A nanobody against ClpS

A methionine sits on a helix of our target, beside a loop carrying an aspartate and a proline. Another helical stretch adds an isoleucine, a leucine, a histidine and a lysine, making a site that is part greasy, part polar. The target is the ATP-dependent Clp protease adapter protein ClpS from Rhodobacterales, and the binder is a nanobody. Every structure and binding verdict here comes from computation rather than experiment.

Here is the target: MQTTQTNLMTSRLTIRAQNDGSDSDIGDQNGDTALATKPKSKTARPPMYKVMLLNDDYTPMEFVVHVLERFFGIGHSGAIELMLTVHKKGLAVVGVFSHEIAETKVMQVMECARQHEHPLQCTMEKE

Here is the starting nanobody: EVQLVESGGGLVQAGGSLRLSCVASGIIISDNFMAWYRQPPGNERDWVATIYRDDTIYADSVKGRFTVSRDNAKNTLYLQMNSLEPEDTATYYCWDADNEIWGQGTLVTVSS

This is the structural model for those sequences.
């Protein structure tokens, strides 16, 4: 379940996305009406973005775990391990998403942190 | 030398209690990110609890039964284990994330 993927309707229009042999794009060879807007001439996938949490000394550990569970759907033990990684390494990648979804995740985390007056920082970077 | 030395393990009946100690030397642990891990016989090391400053968090399997605390005057981390179950049988390790060092471990055996 991907509650943060709000553009599902447009992705099913599926910009046909290139056919040359990519896996899933293939299912509709005859429906590829060749509308000129379809850039499916390659097997390229859309660019993906890493979403990362950054360490700080003040955000409660339970809040970090909660954020990972709530916004990234990570199970409790995985969320603990990621929280520990953030502390040890200064940051951790917590998910990889398309550009729009990554932006939404960053915004959700930052707004949640601000509302609870925590300095937790979340950012994204092209993979 | 920088060391963490665990003690307090032993044999206890199910339902009993133990308190483990982890004494640090060569470093001050008062604000360090510290954790307890355990390794059941024949299994991987599992996370138990973490403390950072005054903040603590616990694995679901021990929540409500185990308490981590720290005595800064003694440079010592504690794990109070209550309502012990046979599944808690393991070697328990103290870990300091800031210095990336492990203790040698102390064995806890819970008999039914």
């Amino acid at each position: 379940m991907q509650t943060t993927q709000t553009n599902l309707m447009t992705s099913r229009l599926t910009i046909r996305a290139q056919n040359d042999g990519s896996d899933s794009d293939i299912g509709d060879q005859n429906g590829d009406t060749a509308l000129a807007t379809k850039p499916k001439s390659k097997t390229a996938r859309p660019p993906m973005y890493k979403v990362m949490l950054l360490n700080d000394d003040y955000t409660p550990m339970e809040f970090v775990v909660h954020v990972l569970e709530r916004f990234f759907g990570i199970g409790h033990s995985g969320a603990i391990e990621l929280m520990l990684t953030v502390h040890k390494k200064g940051l951790a990648v917590v998910g990889v998403f398309s550009h729009e979804i990554a932006e939404t995740k960053v915004m959700q985390v930052m707004e949640c942190a601000r509302q609870h007056e925590h300095p937790l920082q979340c950012t994204m970077e092209k993979e | 030398e920088v060391q963490l030395v665990e003690s307090g393990g032993g044999l206890v009946q199910a339902g009993g209690s133990l308190r483990l100690s982890c004494v640090a030397s060569g470093i001050i642990i008062s604000d360090n990110f510290m954790a307890w891990y355990r390794q059941p016989p024949g299994n991987e090391r599992d996370w138990v609890a973490t403390i950072y400053r005054d903040d603590t968090i616990y694995a679901d399997s021990v929540k409500g039964r185990f308490t981590v605390s720290r005595d800064n005057a003694k440079n010592t981390l504690y794990l109070q284990m209550n309502s012990l179950e046979p599944e808690d049988t393991a070697t328990y390790y103290c870990w300091d994330a800031d210095n990336e060092i492990w203790g040698q471990g102390t064995l806890v055996t819970v008999s039914s």

Numbering runs sequentially along each chain, with no antibody scheme. At the outset, the binder's CDR2 faces the target's Asp57 and that methionine, Met61. Its CDR3 faces the target's His87 and Lys88, while Phe33 in CDR1 lies between the two patches. All substitutions are in the binder, and we compare each mutant with the baseline, the best design so far.

1. Engineered into the starting design, R53H is predicted to loosen binding. The binder's Arg53, in CDR2, rests against the target's Asp57; with histidine there, no reliable pose emerges. A long, positive side chain plausibly suits that acidic neighbor better than a short, mostly neutral ring. We keep arginine.

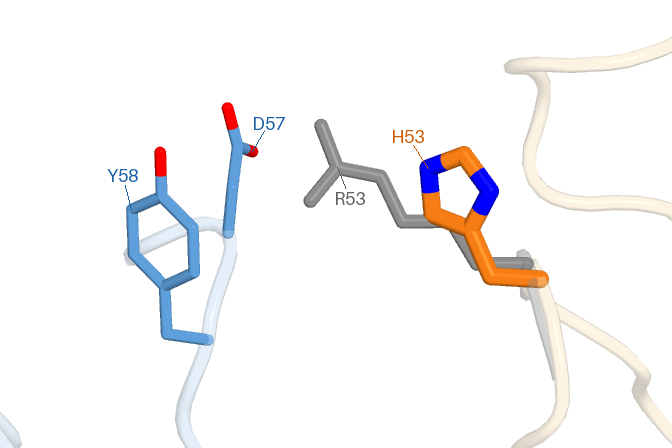
R53H, laid onto the earlier pose near the target's Asp57 and Tyr58, with the old side chain gray, the new one orange and target residues blue. Each close-up shows one of several predicted models, with close polar atoms joined by dashes; some don't hold up in repeat predictions, and the text doesn't count them.

2. The computed verdict on Y52F is improved binding. In CDR2, Tyr52 hydrogen-bonds to the target's Asp57 and touches it, Met61 and His87. Phenylalanine lacks the hydroxyl and keeps only the packing against Asp57 and His87. The binder also loses Phe33's contact with the target's Met83 and Asp98's hydrogen bond to the target's His87. These losses do not explain the gain, but Y52F enters the baseline.

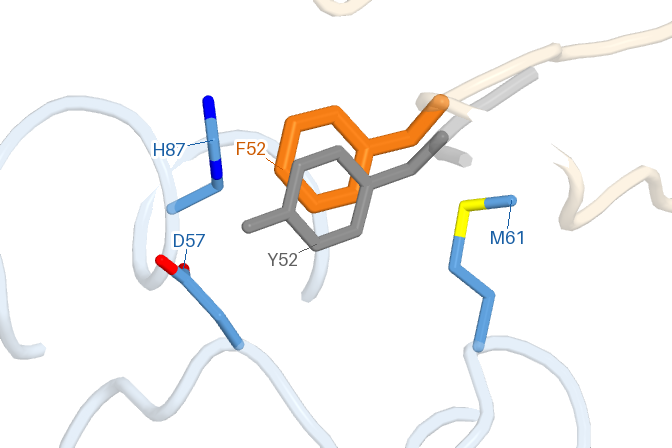
Y52F beside the target's Asp57, Met61 and His87.

3. The predicted outcome of F33L is a large gain in binding. The binder's Phe33 touches the target's Met61, Leu84 and His87. Leucine keeps the latter two, and the binder's Asp98 recovers its hydrogen bond to His87. I infer that a smaller, flexible hydrophobic group fits here better than a rigid ring. We carry Leu33 forward.

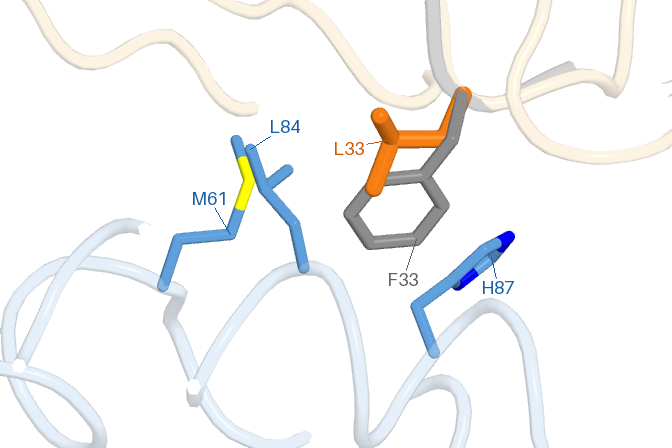
F33L, with the old binder laid onto the new pose, near the target's Met61, Leu84 and His87.

4. After F52Y+R53G+I57L+E100D, the binder is expected to hold the target more loosely than the baseline does. Much looks attractive: Tyr52 regains its hydrogen bond to the target's Asp57, Leu57 in CDR2 reaches the target's Ile80, and Asp100 in CDR3 forms a salt bridge with the target's Lys88. The framework's Tyr37 also hydrogen-bonds to the target's Glu81. But glycine removes the salt bridge that the binder's Arg53 now makes with Asp57. That may be the cost, although four simultaneous changes leave it open. The baseline stands.

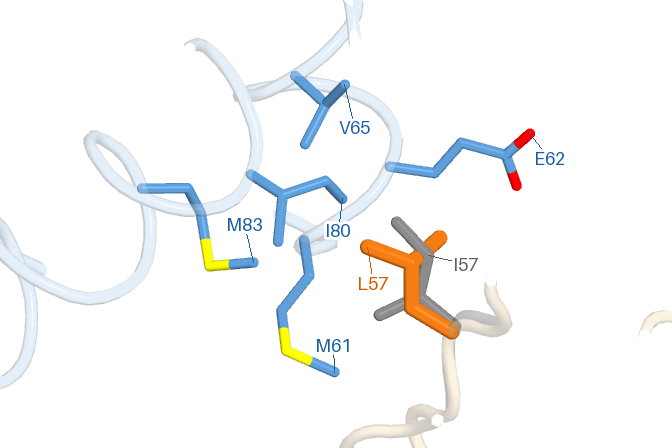
I57L among the target's Met61, Glu62, Val65, Ile80 and Met83.

5. Compared with the baseline, the binder carrying I57L+E100D shows a predicted gain in affinity. Leu57 keeps isoleucine's contacts with the target's Met61 and Glu62 and adds Ile80. Asp100, shorter than glutamate, turns simple contact with the target's Lys88 into a salt bridge. Either could help, and we keep both. The previous mutant's loss therefore seems to lie with F52Y, R53G or their combination.

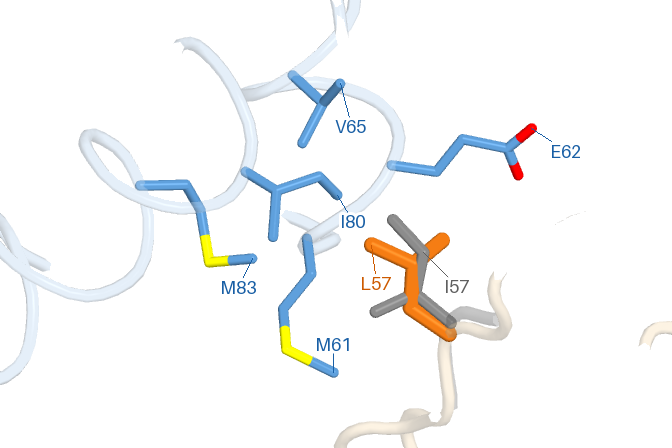
I57L with the target's Met61, Glu62, Val65, Ile80 and Met83.

6. Built into the baseline, L33A+T50S+I51N+F52Y sharply loosens modelled binding. The pose shifts. Alanine at 33 retains the target's His87 but loses Leu84, while Tyr52 hydrogen-bonds to the target's Asp57 but leaves Met61. In CDR2, Ser50 still touches Met61 and Asn51 still only grazes it. Thinner hydrophobic packing is a reasonable suspect, though no single substitution can be blamed. We keep none.

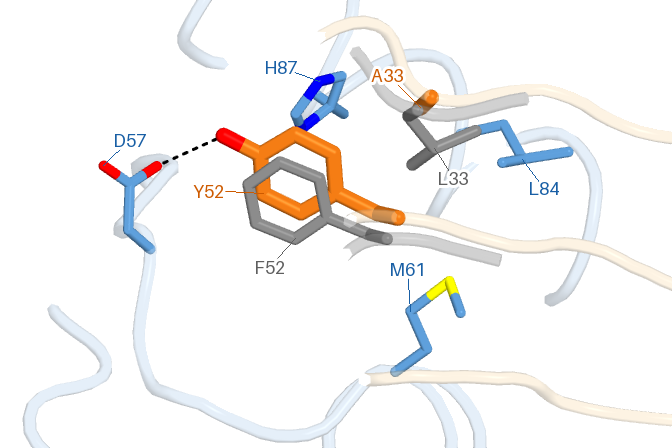
F52Y and L33A near the target's Asp57, Met61, Leu84 and His87.

7. The verdict on L57Y is greatly reduced predicted binding. The binder's Leu57 nestles against the target's Met61, Glu62 and Ile80, whereas the tyrosine mutant has no dependable pose. This spot accommodates isoleucine and leucine, so a long aromatic ring with a polar tip is probably too much for it. Leucine stays.

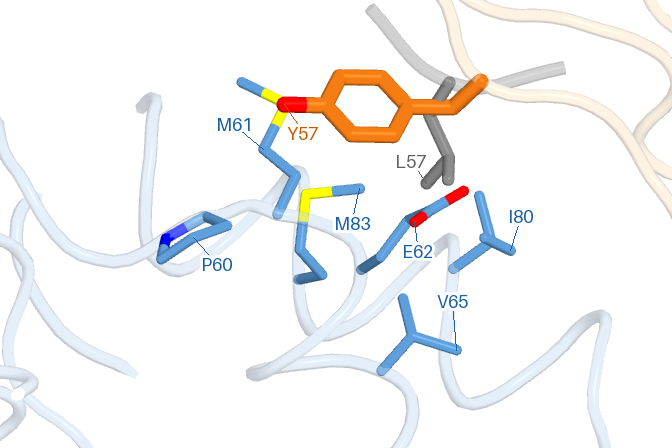
L57Y near the target's Pro60, Met61, Glu62, Val65, Ile80 and Met83.

8. The outcome of I28T is no real change in computed binding. Neither side chain at this CDR1 position makes lasting contact with the target, which probably explains the indifference. Belonging to a CDR does not put a residue in the interface. The baseline keeps Ile28.

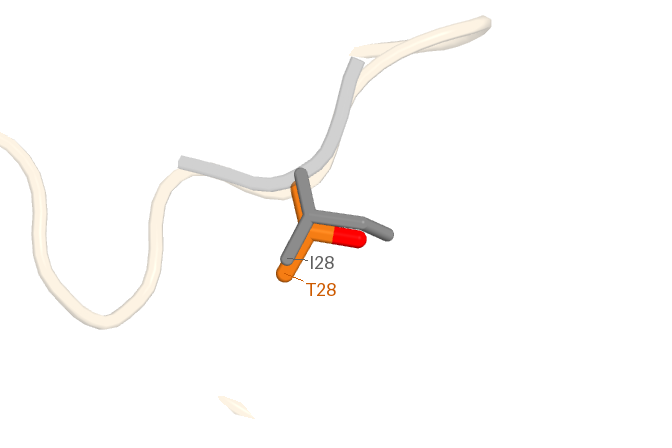
I28T, with no target residue close enough to be drawn.

9. After R53N+T56V+D98S+D100M, the predicted hold on the target is far looser. No trustworthy pose remains. The binder gives up three charged residues: Arg53, paired with the target's Asp57; Asp98, hydrogen-bonded to the target's His87; and Asp100, paired with the target's Lys88. Its Thr56, in CDR2, only brushes the target's Met61. Losing the polar anchors together is the likely cause, but we cannot apportion it. We discard the set.

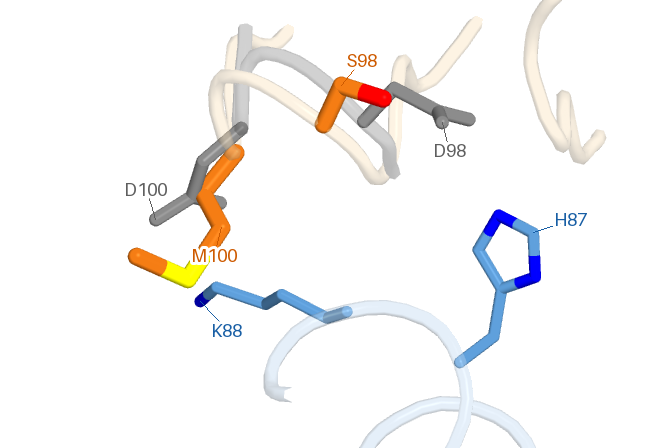
D100M and D98S, laid onto the earlier pose beside the target's His87 and Lys88.

10. Against the baseline, the binder carrying L33F shows a large loss of predicted affinity. The ring adds the target's Met61 to leucine's contacts with Leu84 and His87, but the binder's Trp95, in CDR3, loses touch with Leu84. This reversal supports the idea that a ring is too bulky here, even though it touches more. Leu33 remains.

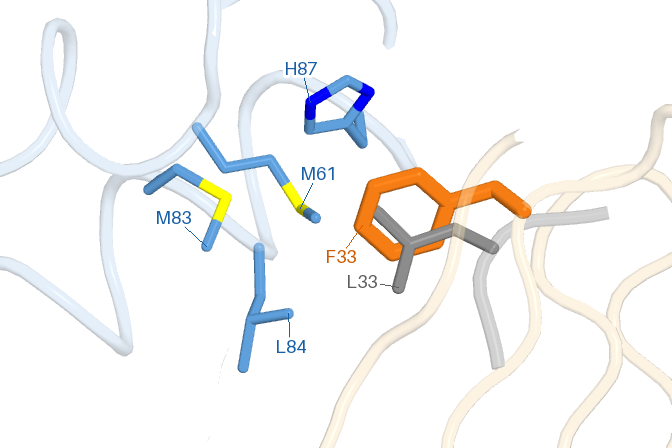
L33F among the target's Met61, Met83, Leu84 and His87.

11. Introduced together, T50I+D54G+D55E+A97V are predicted to tighten binding. Where Thr50 touches only the target's Met61, isoleucine spans Met61 and Leu84. Glu55, in CDR2, keeps aspartate's contact and backbone hydrogen bond with Met61, and adds the target's Pro60 and the backbone of its Glu62. In CDR3, Val97 settles against the target's His87 and Lys88, which alanine scarcely reaches. Position 54 has no steady contact either way.

Elsewhere, the binder's Leu33 gains Met61 and its Tyr37 gains Leu84. Fuller packing and the added hydrogen bond may outweigh two pairings of like charges: the binder's Glu55 near the target's Glu62, and the binder's Asp46 near the target's Glu81. All four substitutions go forward and share the credit.

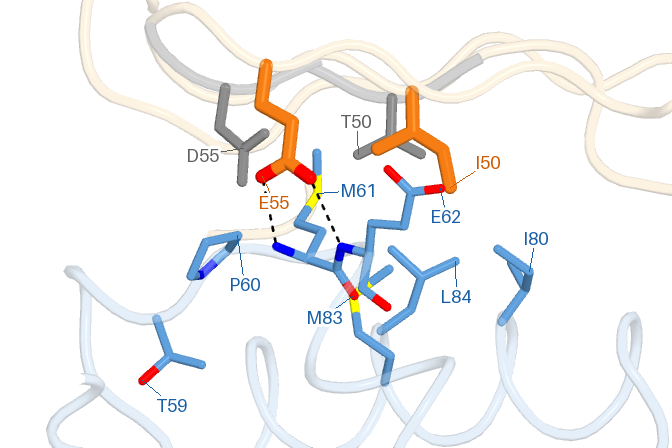
D55E and T50I near the target's Pro60, Met61, Glu62, Ile80 and Leu84.

12. The modelled verdict on L33Y+F52Y is reduced binding. Tyr33 keeps the target's Met61 and His87 but loses Leu84, and Tyr52 keeps only Met61. The binder's Arg53 loses its salt bridge, its Tyr37 leaves Leu84, and its Val97 trades His87 for Leu84. A ring at 33 may again be crowding the interface, though this pair alone cannot show that. We adopt neither.

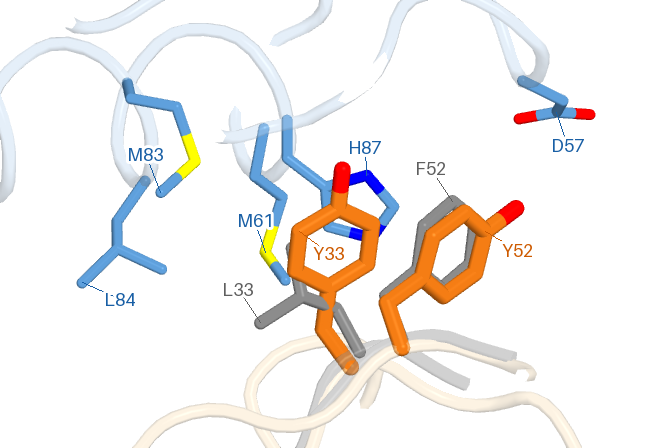
L33Y and F52Y beside the target's Asp57, Met61, Met83, Leu84 and His87.

13. The expected outcome of I50G is a loss of binding. Glycine has no side chain to span the target's Met61 and Leu84, and the pose shifts. The binder's Trp47 picks up Leu84, and its Tyr58 and Asp60 meet the target's His76, while its Tyr37 leaves Leu84 and its Phe52 leaves the target's Asp57. The new contacts apparently cannot make up for an emptied hydrophobic center. Ile50 stays.

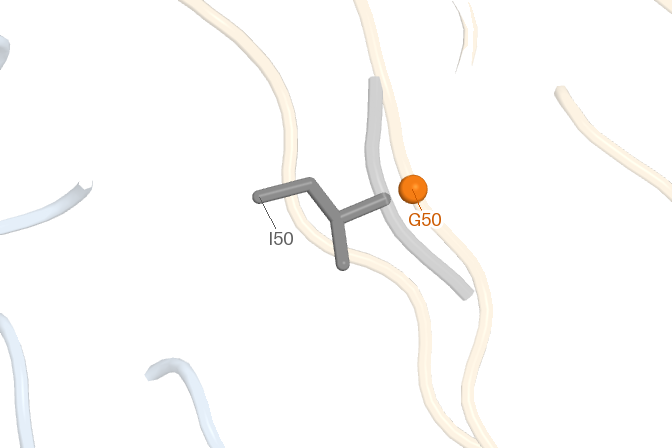
I50G, with the old binder laid onto the new pose and no target residue near enough to draw.

14. After E55D+D100K, the binder is predicted to grip the target less tightly. Asp55 keeps the target's Pro60 and Met61 and escapes the like charge of Glu62, but loses that residue's backbone hydrogen bond. Lys100 forfeits all steady contact, as we might expect of a positive charge facing the target's Lys88. The binder's Leu33 also loses Met61, and its Tyr37 loses the target's Glu81 and Leu84. Either substitution could be responsible, and we drop both.

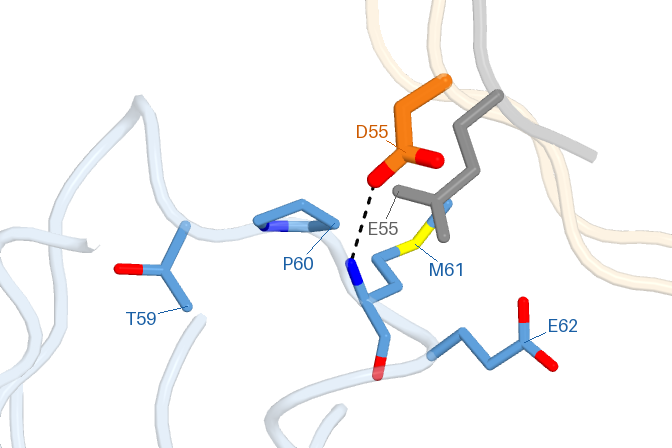
E55D beside the target's Thr59, Pro60, Met61 and Glu62.

15. Relative to the baseline, the binder carrying F52Y shows essentially unchanged predicted affinity. Tyrosine keeps the target's Met61 and His87 but leaves Asp57, and the binder's Arg53 loses its salt bridge. So the earlier advantage of phenylalanine seems to depend on context, and that bridge is not indispensable here. This also points to L33Y as the likelier problem in mutant 12. We retain Phe52.

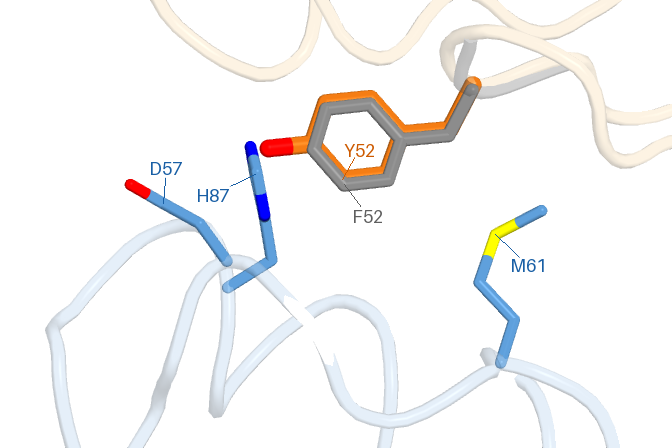
F52Y near the target's Asp57, Met61 and His87.

16. Placed in the baseline, V97M weakens computed binding. Methionine keeps valine's contacts with the target's His87 and Lys88 and extends to Leu84. Meanwhile, the binder's Tyr37 loses Leu84 and its hydrogen bond to the target's Glu81, and the binder's Leu33 loses the target's Met61. The longer side chain seems to gain its contact at its neighbors' expense. Valine stays.

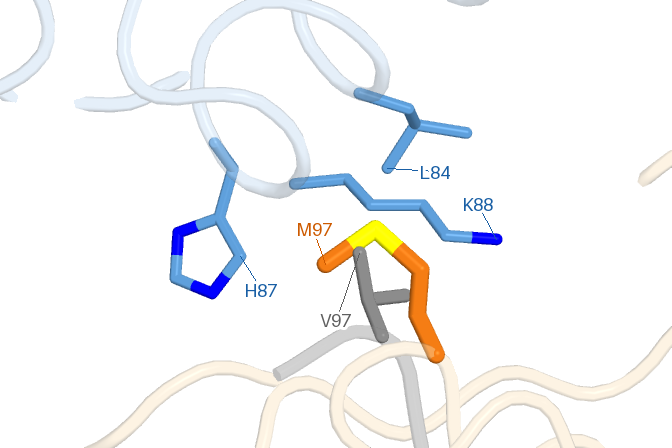
V97M against the target's Leu84, His87 and Lys88.

17. The predicted verdict on I51A is about the same binding. Both side chains merely skim the target's Met61, so there is presumably little to lose. The binder's Tyr37 leaves the target's Leu84 without evident cost, which cautions us against leaning on that contact to explain other losses. We keep Ile51.

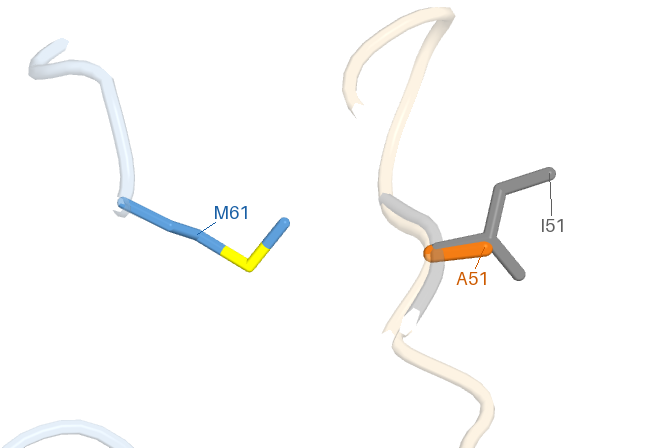
I51A near the target's Met61.

The best design overall is mutant 11, carrying F33L+T50I+Y52F+D54G+D55E+I57L+A97V+E100D. Its interface is modelled with confidence, and its predicted binding is far better than the starting nanobody's.

Here is its sequence: EVQLVESGGGLVQAGGSLRLSCVASGIIISDNLMAWYRQPPGNERDWVAIIFRGETLYADSVKGRFTVSRDNAKNTLYLQMNSLEPEDTATYYCWDVDNDIWGQGTLVTVSS

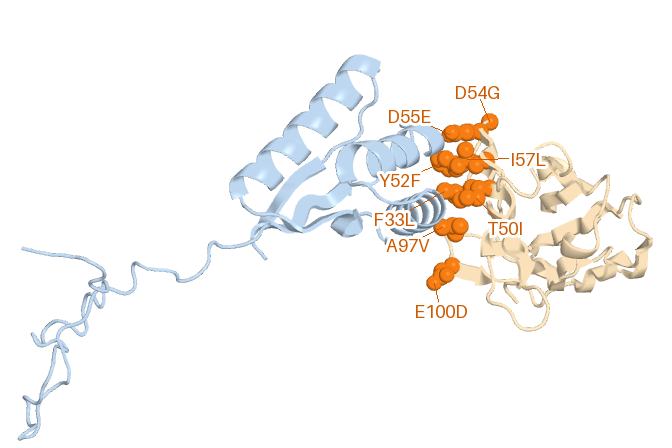
The final complex, with the target pale blue, the binder pale orange and side chains that differ from the start shown as orange spheres.

So what does this target want? At the center, the predictions favor medium-sized aliphatic side chains: the binder's Leu33 and Ile50 across the target's Met61 and Leu84, and its Leu57 against Met61 and Glu62. Binder position 52 accommodates a ring over the target's Met61 and His87, with phenylalanine matching or beating tyrosine. Position 97 favors compact valine over methionine against the target's His87 and Lys88. From the framework, Trp47 covers the target's Ile80 and Tyr37 hydrogen-bonds to its Glu81.

Around that center, the predictions favor complementary polar partners: the binder's Arg53 for the target's Asp57, its Glu55 for the backbone of the target's Met61 and Glu62, its Asp98 for the target's His87, and its Asp100 for the target's Lys88. The evidence for those last three comes only from combined substitutions. Binder positions 28 and 51 tolerate the single changes tried. The predictions argue against rings at 33 and 57, glycine at 50, histidine at 53 and stripping several charged anchors at once, and probably against a positive charge facing the target's Lys88.